Researcher: Which surface does this nanobody cover? The target is a response regulatory domain-containing protein.

Target sequence: MKSVLLIEDDKLISSLVRFRLNKEGYHVTTVEDGIQGLDAIENGHHDLIITDVMIPYKNGIEIINHSKKINPKIPVIVLSSLGEEEATVIKAFEMGASDFIPKPFNPNELSVRVNRLLRH

Starting nanobody: EVQLVESGGGLVQPGRSLTLSCAASGSISSSSIAGWYRQAPGKQRELVAAILDDGTDYADSVKGRFTISRDNAKNSIYLQMNSLRPEDTALYYCARYDFGRPSKLYWGQGTQVTVSS

Folding the sequences together gives this model.
Amino acid sequence: MKSVLLIEDDKLISSLVRFRLNKEGYHVTTVEDGIQGLDAIENGHHDLIITDVMIPYKNGIEIINHSKKINPKIPVIVLSSLGEEEATVIKAFEMGASDFIPKPFNPNELSVRVNRLLRH
Amino acid sequence: EVQLVESGGGLVQPGRSLTLSCAASGSISSSSIAGWYRQAPGKQRELVAAILDDGTDYADSVKGRFTISRDNAKNSIYLQMNSLRPEDTALYYCARYDFGRPSKLYWGQGTQVTVSS
Repeated sequence: MKSVLLIEDDKLISSLVRFRLNKEGYHVTTVEDGIQGLDAIENGHHDLIITDVMIPYKNGIEIINHSKKINPKIPVIVLSSLGEEEATVIKAFEMGASDFIPKPFNPNELSVRVNRLLRH
Repeated sequence: EVQLVESGGGLVQPGRSLTLSCAASGSISSSSIAGWYRQAPGKQRELVAAILDDGTDYADSVKGRFTISRDNAKNSIYLQMNSLRPEDTALYYCARYDFGRPSKLYWGQGTQVTVSS
């Protein structure tokens, strides 16, 4: 069973992601801030990371950097708000992000991107 | 504009059942998730149950006792609460996250559930 780490402070969004990915056969671990996210990356085993760009204490760029340091091949999907995030999205890809999904997003779109990254 | 109206709270004895209802007035996009939260005095608000399409999620403390359901024709969600315990005493809130443009999180006013002998 593939494991996904979700770093997201909005609990309904976390439930959305968990509902869709559990239905696809994935196990989802959720944390609500960047410090908890870094702890989970350092102390857990995950096959893919989904992180919001704008999370408390640490941002998604820091999450990408730390995750790639521990496992350079781990796929990281970044969730971002529209409009204000273009430069941050570009920086995320430069740091090794595998994809990004602008909010608001459709659960089907999330599922397709996770499946693609995990079925290779 | 969306307004959420909860009903069905009250005072009940331990072991009894209640059904909470939440009706949405106004338009919500077809791309949404709904849930029930609760907040007891002195505690943080917690998600109790969530529903998206046919998927449901529950807090560990209520699994097997509570059931969330939805009636799309009535634009309503429900929380069936069985085997109520004093620890379930809280203000229960309906919430909906609309995936439209812009995305929005809507809250109801809350309905009080008190479980006491």

Modeller: It covers a largely hydrophobic helix face bearing target Leu12, Ile13, Ser15, Leu16 and Phe19, edged by Arg18 and Lys23, plus the neighbouring stretch from Pro104 to Pro107. Numbering is sequential along each chain, not by an antibody scheme. All structures and binding outcomes here are computed, not measured.

Researcher: Is Gly55Arg, in CDR2, a good idea or a bad one?

Modeller: A good one: predicted affinity rises. Glycine only grazes target Phe19, whereas arginine rests against it, probably helping by covering the ring. This becomes the template, the best design so far and the base for further edits.

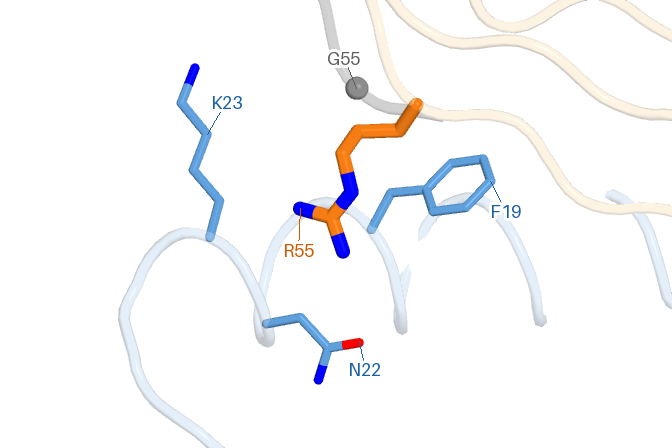
Gly55Arg near target Phe19, Asn22 and Lys23, with the old residue gray, the new orange and the target's blue. These views use one predicted model apiece and draw its polar contacts as dashes; a bond that most other predictions lack is treated as absent in the text.

Researcher: Where does Arg55Ile/Lys104Val stand against the template?

Modeller: Far behind in predicted binding. In the template, binder Arg55 lies on target Phe19 and binder Lys104, in CDR3, brushes target Pro104. The variant has no reliable placement, and neither edit can be blamed alone.

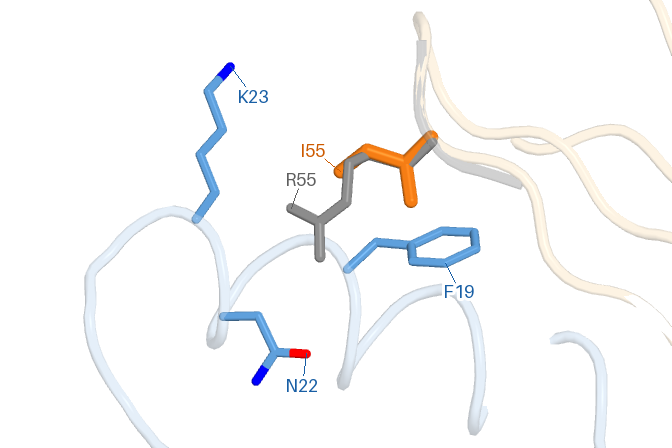
Arg55Ile overlaid on the template's pose, near target Phe19, Asn22 and Lys23.

Researcher: Would Asp53Tyr/Thr56Val compromise the binder's hold?

Modeller: Yes, severely, the prediction says. In CDR2, Asp53 has no lasting contact and Thr56 only skims target Phe19, yet the variant cannot be placed with confidence. Those contacts don't explain the loss.

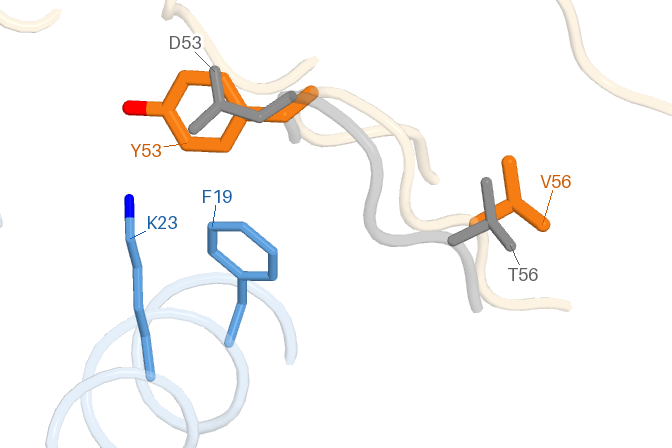
Asp53Tyr/Thr56Val with target Phe19 and Lys23.

Researcher: How does Leu52Met/Ser103Pro alter recognition?

Modeller: Predicted recognition improves. In CDR2, the template's Leu52 meets target Phe19, while methionine also reaches Leu16. In CDR3, proline keeps serine's contacts with target Pro104 and Phe105, adds Asn106 and may stiffen the loop. Either edit could be responsible, and both join the template.

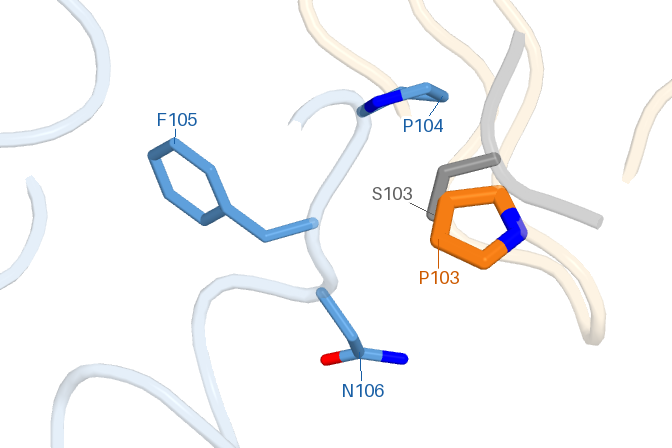
Ser103Pro with target Pro104, Phe105 and Asn106.

Researcher: Does Phe99Tyr/Pro103Tyr, in CDR3, enhance binding?

Modeller: No, it reduces predicted binding. Binder Tyr99 still meets target Leu16 and Pro107, but packing replaces the backbone hydrogen bond to Asn106. Binder Tyr103 keeps target Pro104 and loses Phe105 and Asn106. The larger pair may fit this loop poorly.

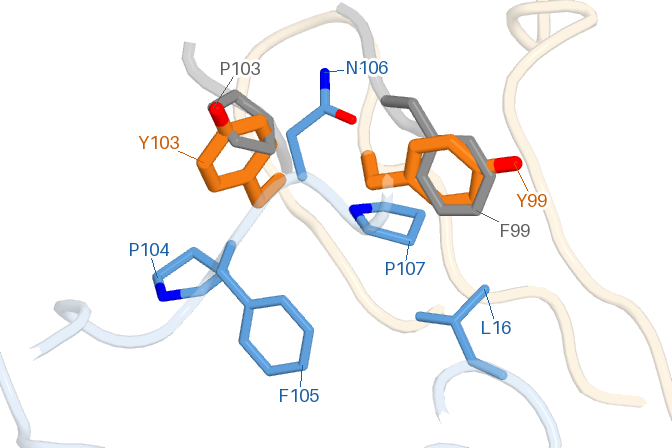
Phe99Tyr/Pro103Tyr with target Leu16 and Pro104 through Pro107.

Researcher: Tyr97Lys: good idea or bad?

Modeller: Bad; predicted binding drops sharply. This CDR3 tyrosine touches target Ile13, Leu16, Pro104 and Phe105, and hydrogen-bonds to the Phe105 backbone. With lysine, no dependable pose emerges. A flexible, charged chain presumably cannot replace a ring bridging helix and loop.

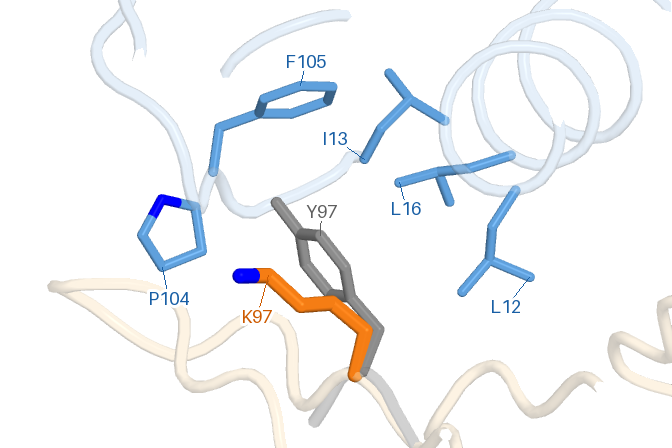
Tyr97Lys overlaid on the template's pose, near target Ile13, Leu16, Pro104 and Phe105.

Researcher: Where does Ile33His, in CDR1, stand?

Modeller: Behind the template, as modelled. Histidine keeps isoleucine's contacts with target Leu12, Ser15, Leu16 and Phe19 and adds hydrogen bonds, but binder Asp57 loses its bond to target Ser15. Burying a polar ring here probably costs more than the new bonds repay.

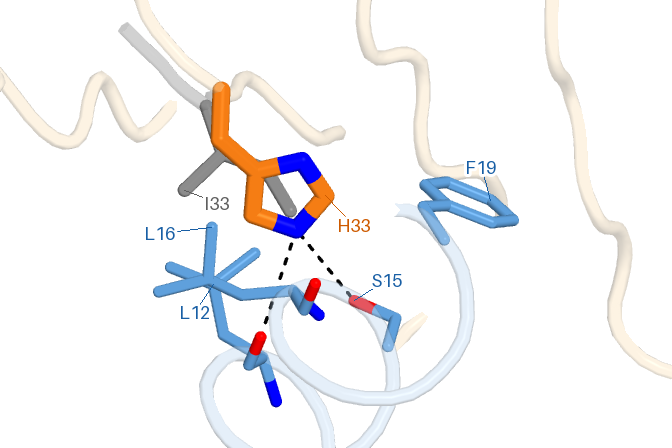
Ile33His with target Leu12, Ser15, Leu16 and Phe19.

Researcher: Would Ala34Ser/Arg55Glu loosen the hold?

Modeller: Unlikely; it is expected to tighten. Position 34, in CDR1, only grazes target Leu12 either way. Binder Glu55 stays on target Phe19 but gives up arginine's contact with Lys23, which now forms a salt bridge with binder Asp53. Removing positive charge near that lysine may help, though this round doesn't separate the edits. Both enter the template.

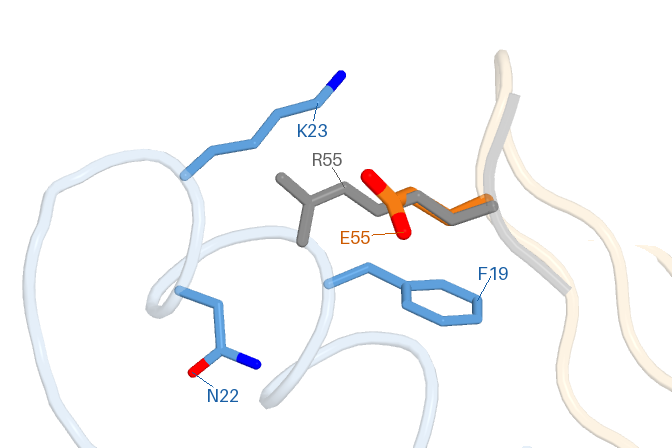
Arg55Glu with target Phe19, Asn22 and Lys23.

Researcher: Does Gly35Phe, in CDR1, enhance binding?

Modeller: No, it greatly reduces computed binding. Glycine has no stable contact, and phenylalanine reaches target Leu12 and Ser15. However, binder Ile33 loses those same residues and framework Leu47 loses target Lys11, so the ring seems to crowd out its neighbours.

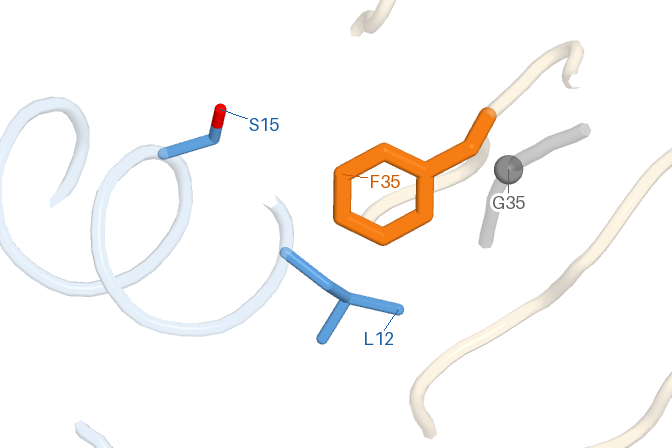
Gly35Phe with target Leu12 and Ser15.

Researcher: Is Ile33Leu a good idea?

Modeller: No, predicted binding drops. Leucine keeps target Leu12, Leu16 and Phe19 but misses Ser15. Since the two side chains are equal in size and both hydrophobic, isoleucine's branching probably fits the helix better.

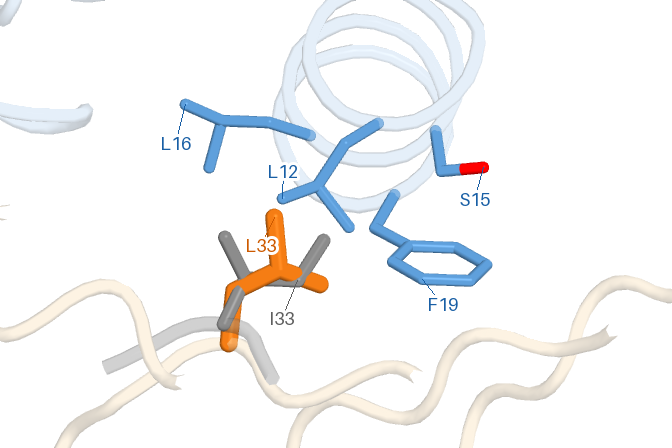
Ile33Leu with target Leu12, Ser15, Leu16 and Phe19.

Researcher: How does Ala50Leu/Met52Tyr, in CDR2, compare with the template?

Modeller: It falls far behind in the prediction. Binder Leu50 presses on target Leu12, which alanine only skims, while framework Tyr37 and Leu47 lose it. Binder Tyr52 keeps target Phe19 but loses Leu16. Their combined bulk may disrupt the existing packing.

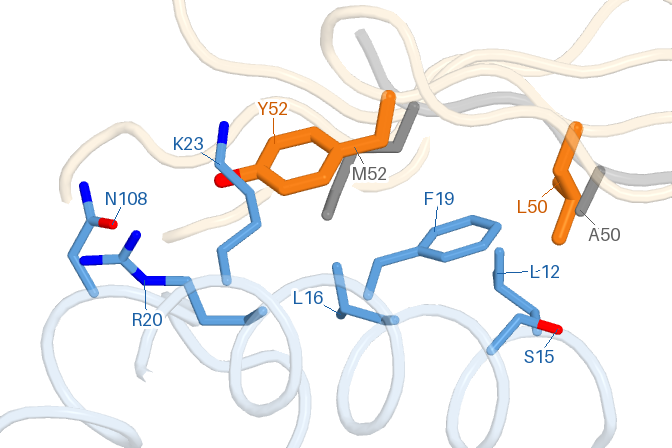
Ala50Leu/Met52Tyr with target Leu12, Ser15, Leu16 and Phe19.

Researcher: Would Ser34Ile compromise the hold?

Modeller: Unlikely; the modelled hold stays about the same. Both residues hardly reach target Leu12, which may explain the tolerance. The template keeps serine.

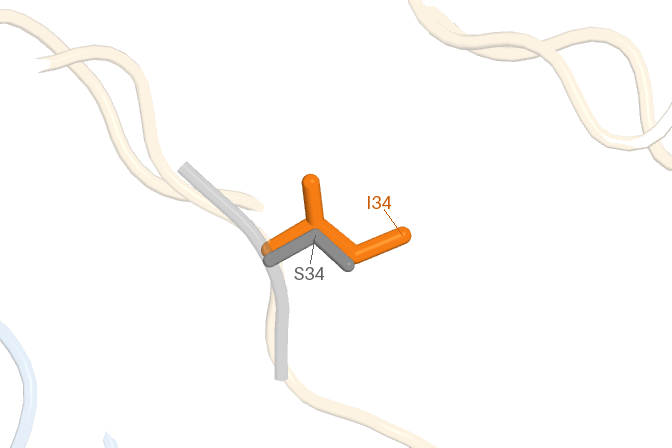
Ser34Ile, with no target residue near enough to draw.

Researcher: What does Ser34Ile/Phe99Val do to recognition?

Modeller: Predicted recognition worsens greatly. Binder Ile34 makes no lasting contact. Val99 keeps target Pro107 but loses Leu16 and the backbone hydrogen bond to Asn106. As Ser34Ile alone is about neutral, the likely cause is valine lacking the ring's reach.

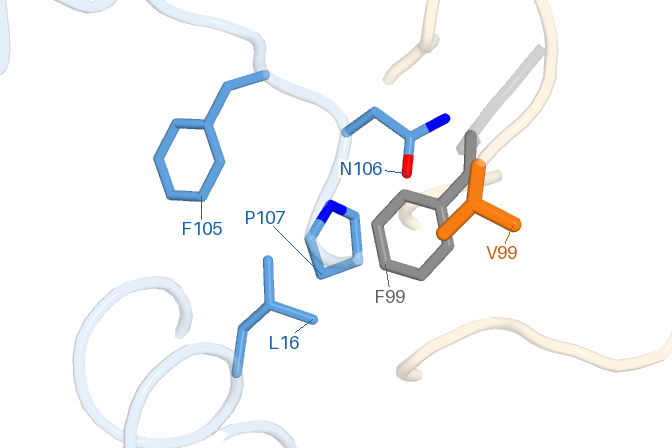
Phe99Val with target Leu16, Phe105, Asn106 and Pro107.

Researcher: Does Met52Val strengthen binding?

Modeller: No, predicted binding is much weaker. Methionine spans target Leu16 and Phe19; valine reaches only Phe19, and binder Ile33 loses that ring. A short, branched side chain apparently cannot fill this space.

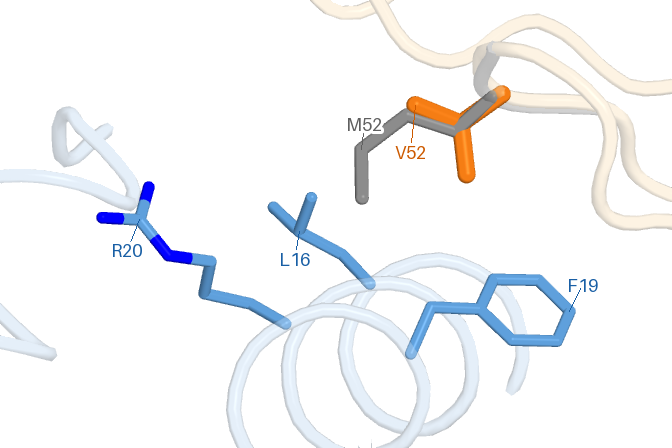
Met52Val with target Leu16, Phe19 and Arg20.

Researcher: Pro103Val/Lys104Leu: good or bad for binding?

Modeller: Bad; computed affinity falls. Valine touches target Pro104 and Phe105 just as proline does, and binder Leu104 loses only lysine's faint contact with target Pro104. The contacts offer little explanation.

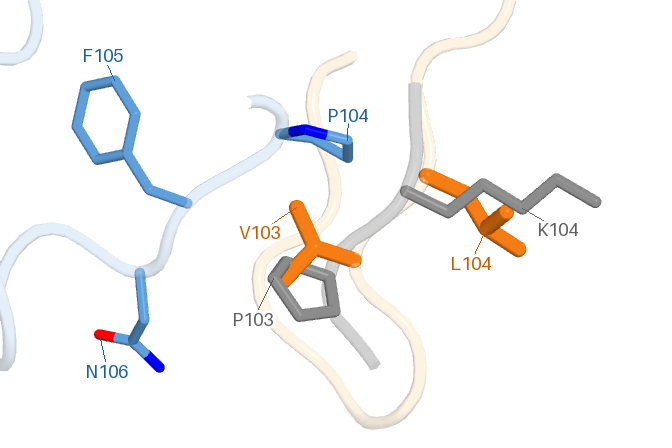
Pro103Val/Lys104Leu with target Pro104, Phe105 and Asn106.

Researcher: Where does Ser34Ala/Glu55Ser stand?

Modeller: Behind the template in predicted binding. Binder position 34 still grazes target Leu12, and 55 still meets target Phe19. Serine may cover less of that ring, but the contacts don't settle it, and neither edit is isolated.

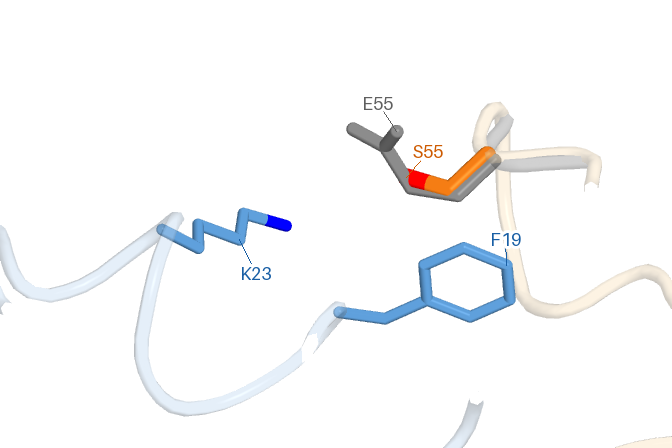
Glu55Ser with target Phe19 and Lys23.

Researcher: Would Glu55Met weaken the hold?

Modeller: Probably not; it is predicted to stay about level. Methionine lies on target Phe19 as glutamate does, suggesting that negative charge is dispensable here. The template keeps glutamate.

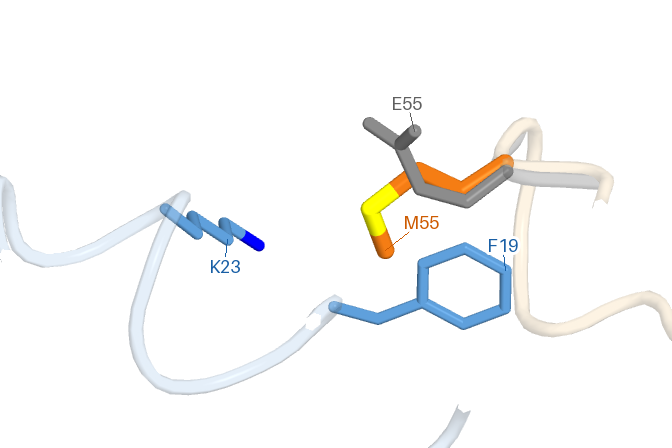
Glu55Met with target Phe19 and Lys23.

Researcher: How does Met52Asp/Glu55Asp change recognition?

Modeller: Modelled recognition worsens. Both positions still touch target Phe19, and binder Asp55 gains a salt bridge with target Lys23, but Asp52 loses target Leu16. Putting a short, charged side chain on that hydrophobic patch may outweigh the bridge.

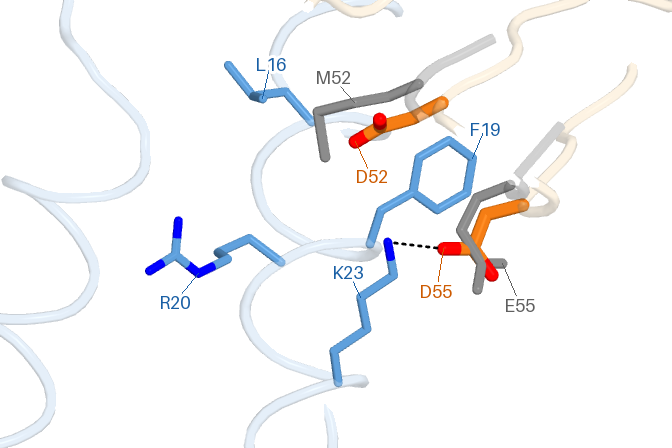
Met52Asp/Glu55Asp with target Leu16, Phe19, Arg20 and Lys23.

Researcher: Which design ranks highest overall?

Modeller: The template carrying Ala34Ser/Leu52Met/Gly55Glu/Ser103Pro, which is predicted to bind far better than the start, with a confidently modelled interface.

Final sequence: EVQLVESGGGLVQPGRSLTLSCAASGSISSSSISGWYRQAPGKQRELVAAIMDDETDYADSVKGRFTISRDNAKNSIYLQMNSLRPEDTALYYCARYDFGRPPKLYWGQGTQVTVSS

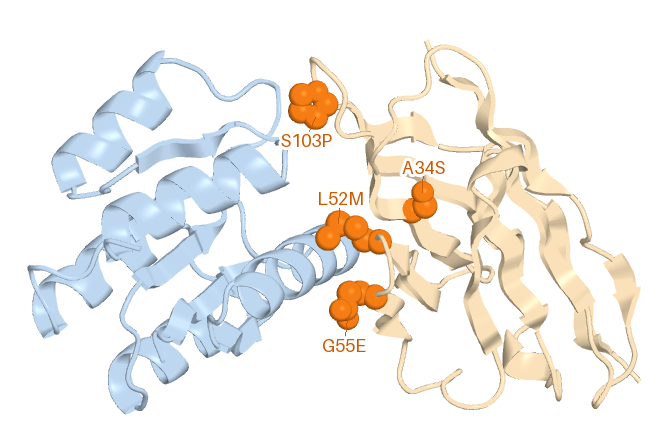
The whole final complex, target pale blue and binder pale orange, with side chains that differ from the start as orange spheres.

Researcher: What does this target want from a binder?

Modeller: The predictions favor closely fitted hydrophobic side chains on the helix: binder Ile33 across target Leu12, Ser15, Leu16 and Phe19, and a long, flexible Met52 over target Leu16 and Phe19. Framework Tyr37 and Leu47 help cover target Leu12. In CDR3, they favor aromatic Tyr97 and Phe99, which link the helix to the neighbouring loop through packing and hydrogen bonds, with binder Pro103 against that loop.

At the rim, binder Asp53 pairs with target Lys23, and binder Asp57 with target Arg18 and Ser15. Binder position 55 does well with glutamate or methionine on target Phe19, and binder position 34 accepts serine or isoleucine.

The predictions argue against bulk at binder position 35 or at 50 and 52 together, short side chains at 52 or 99, lysine at 97, and histidine or even leucine at 33. On this surface, a new contact seems worth little if it displaces packing that already fits.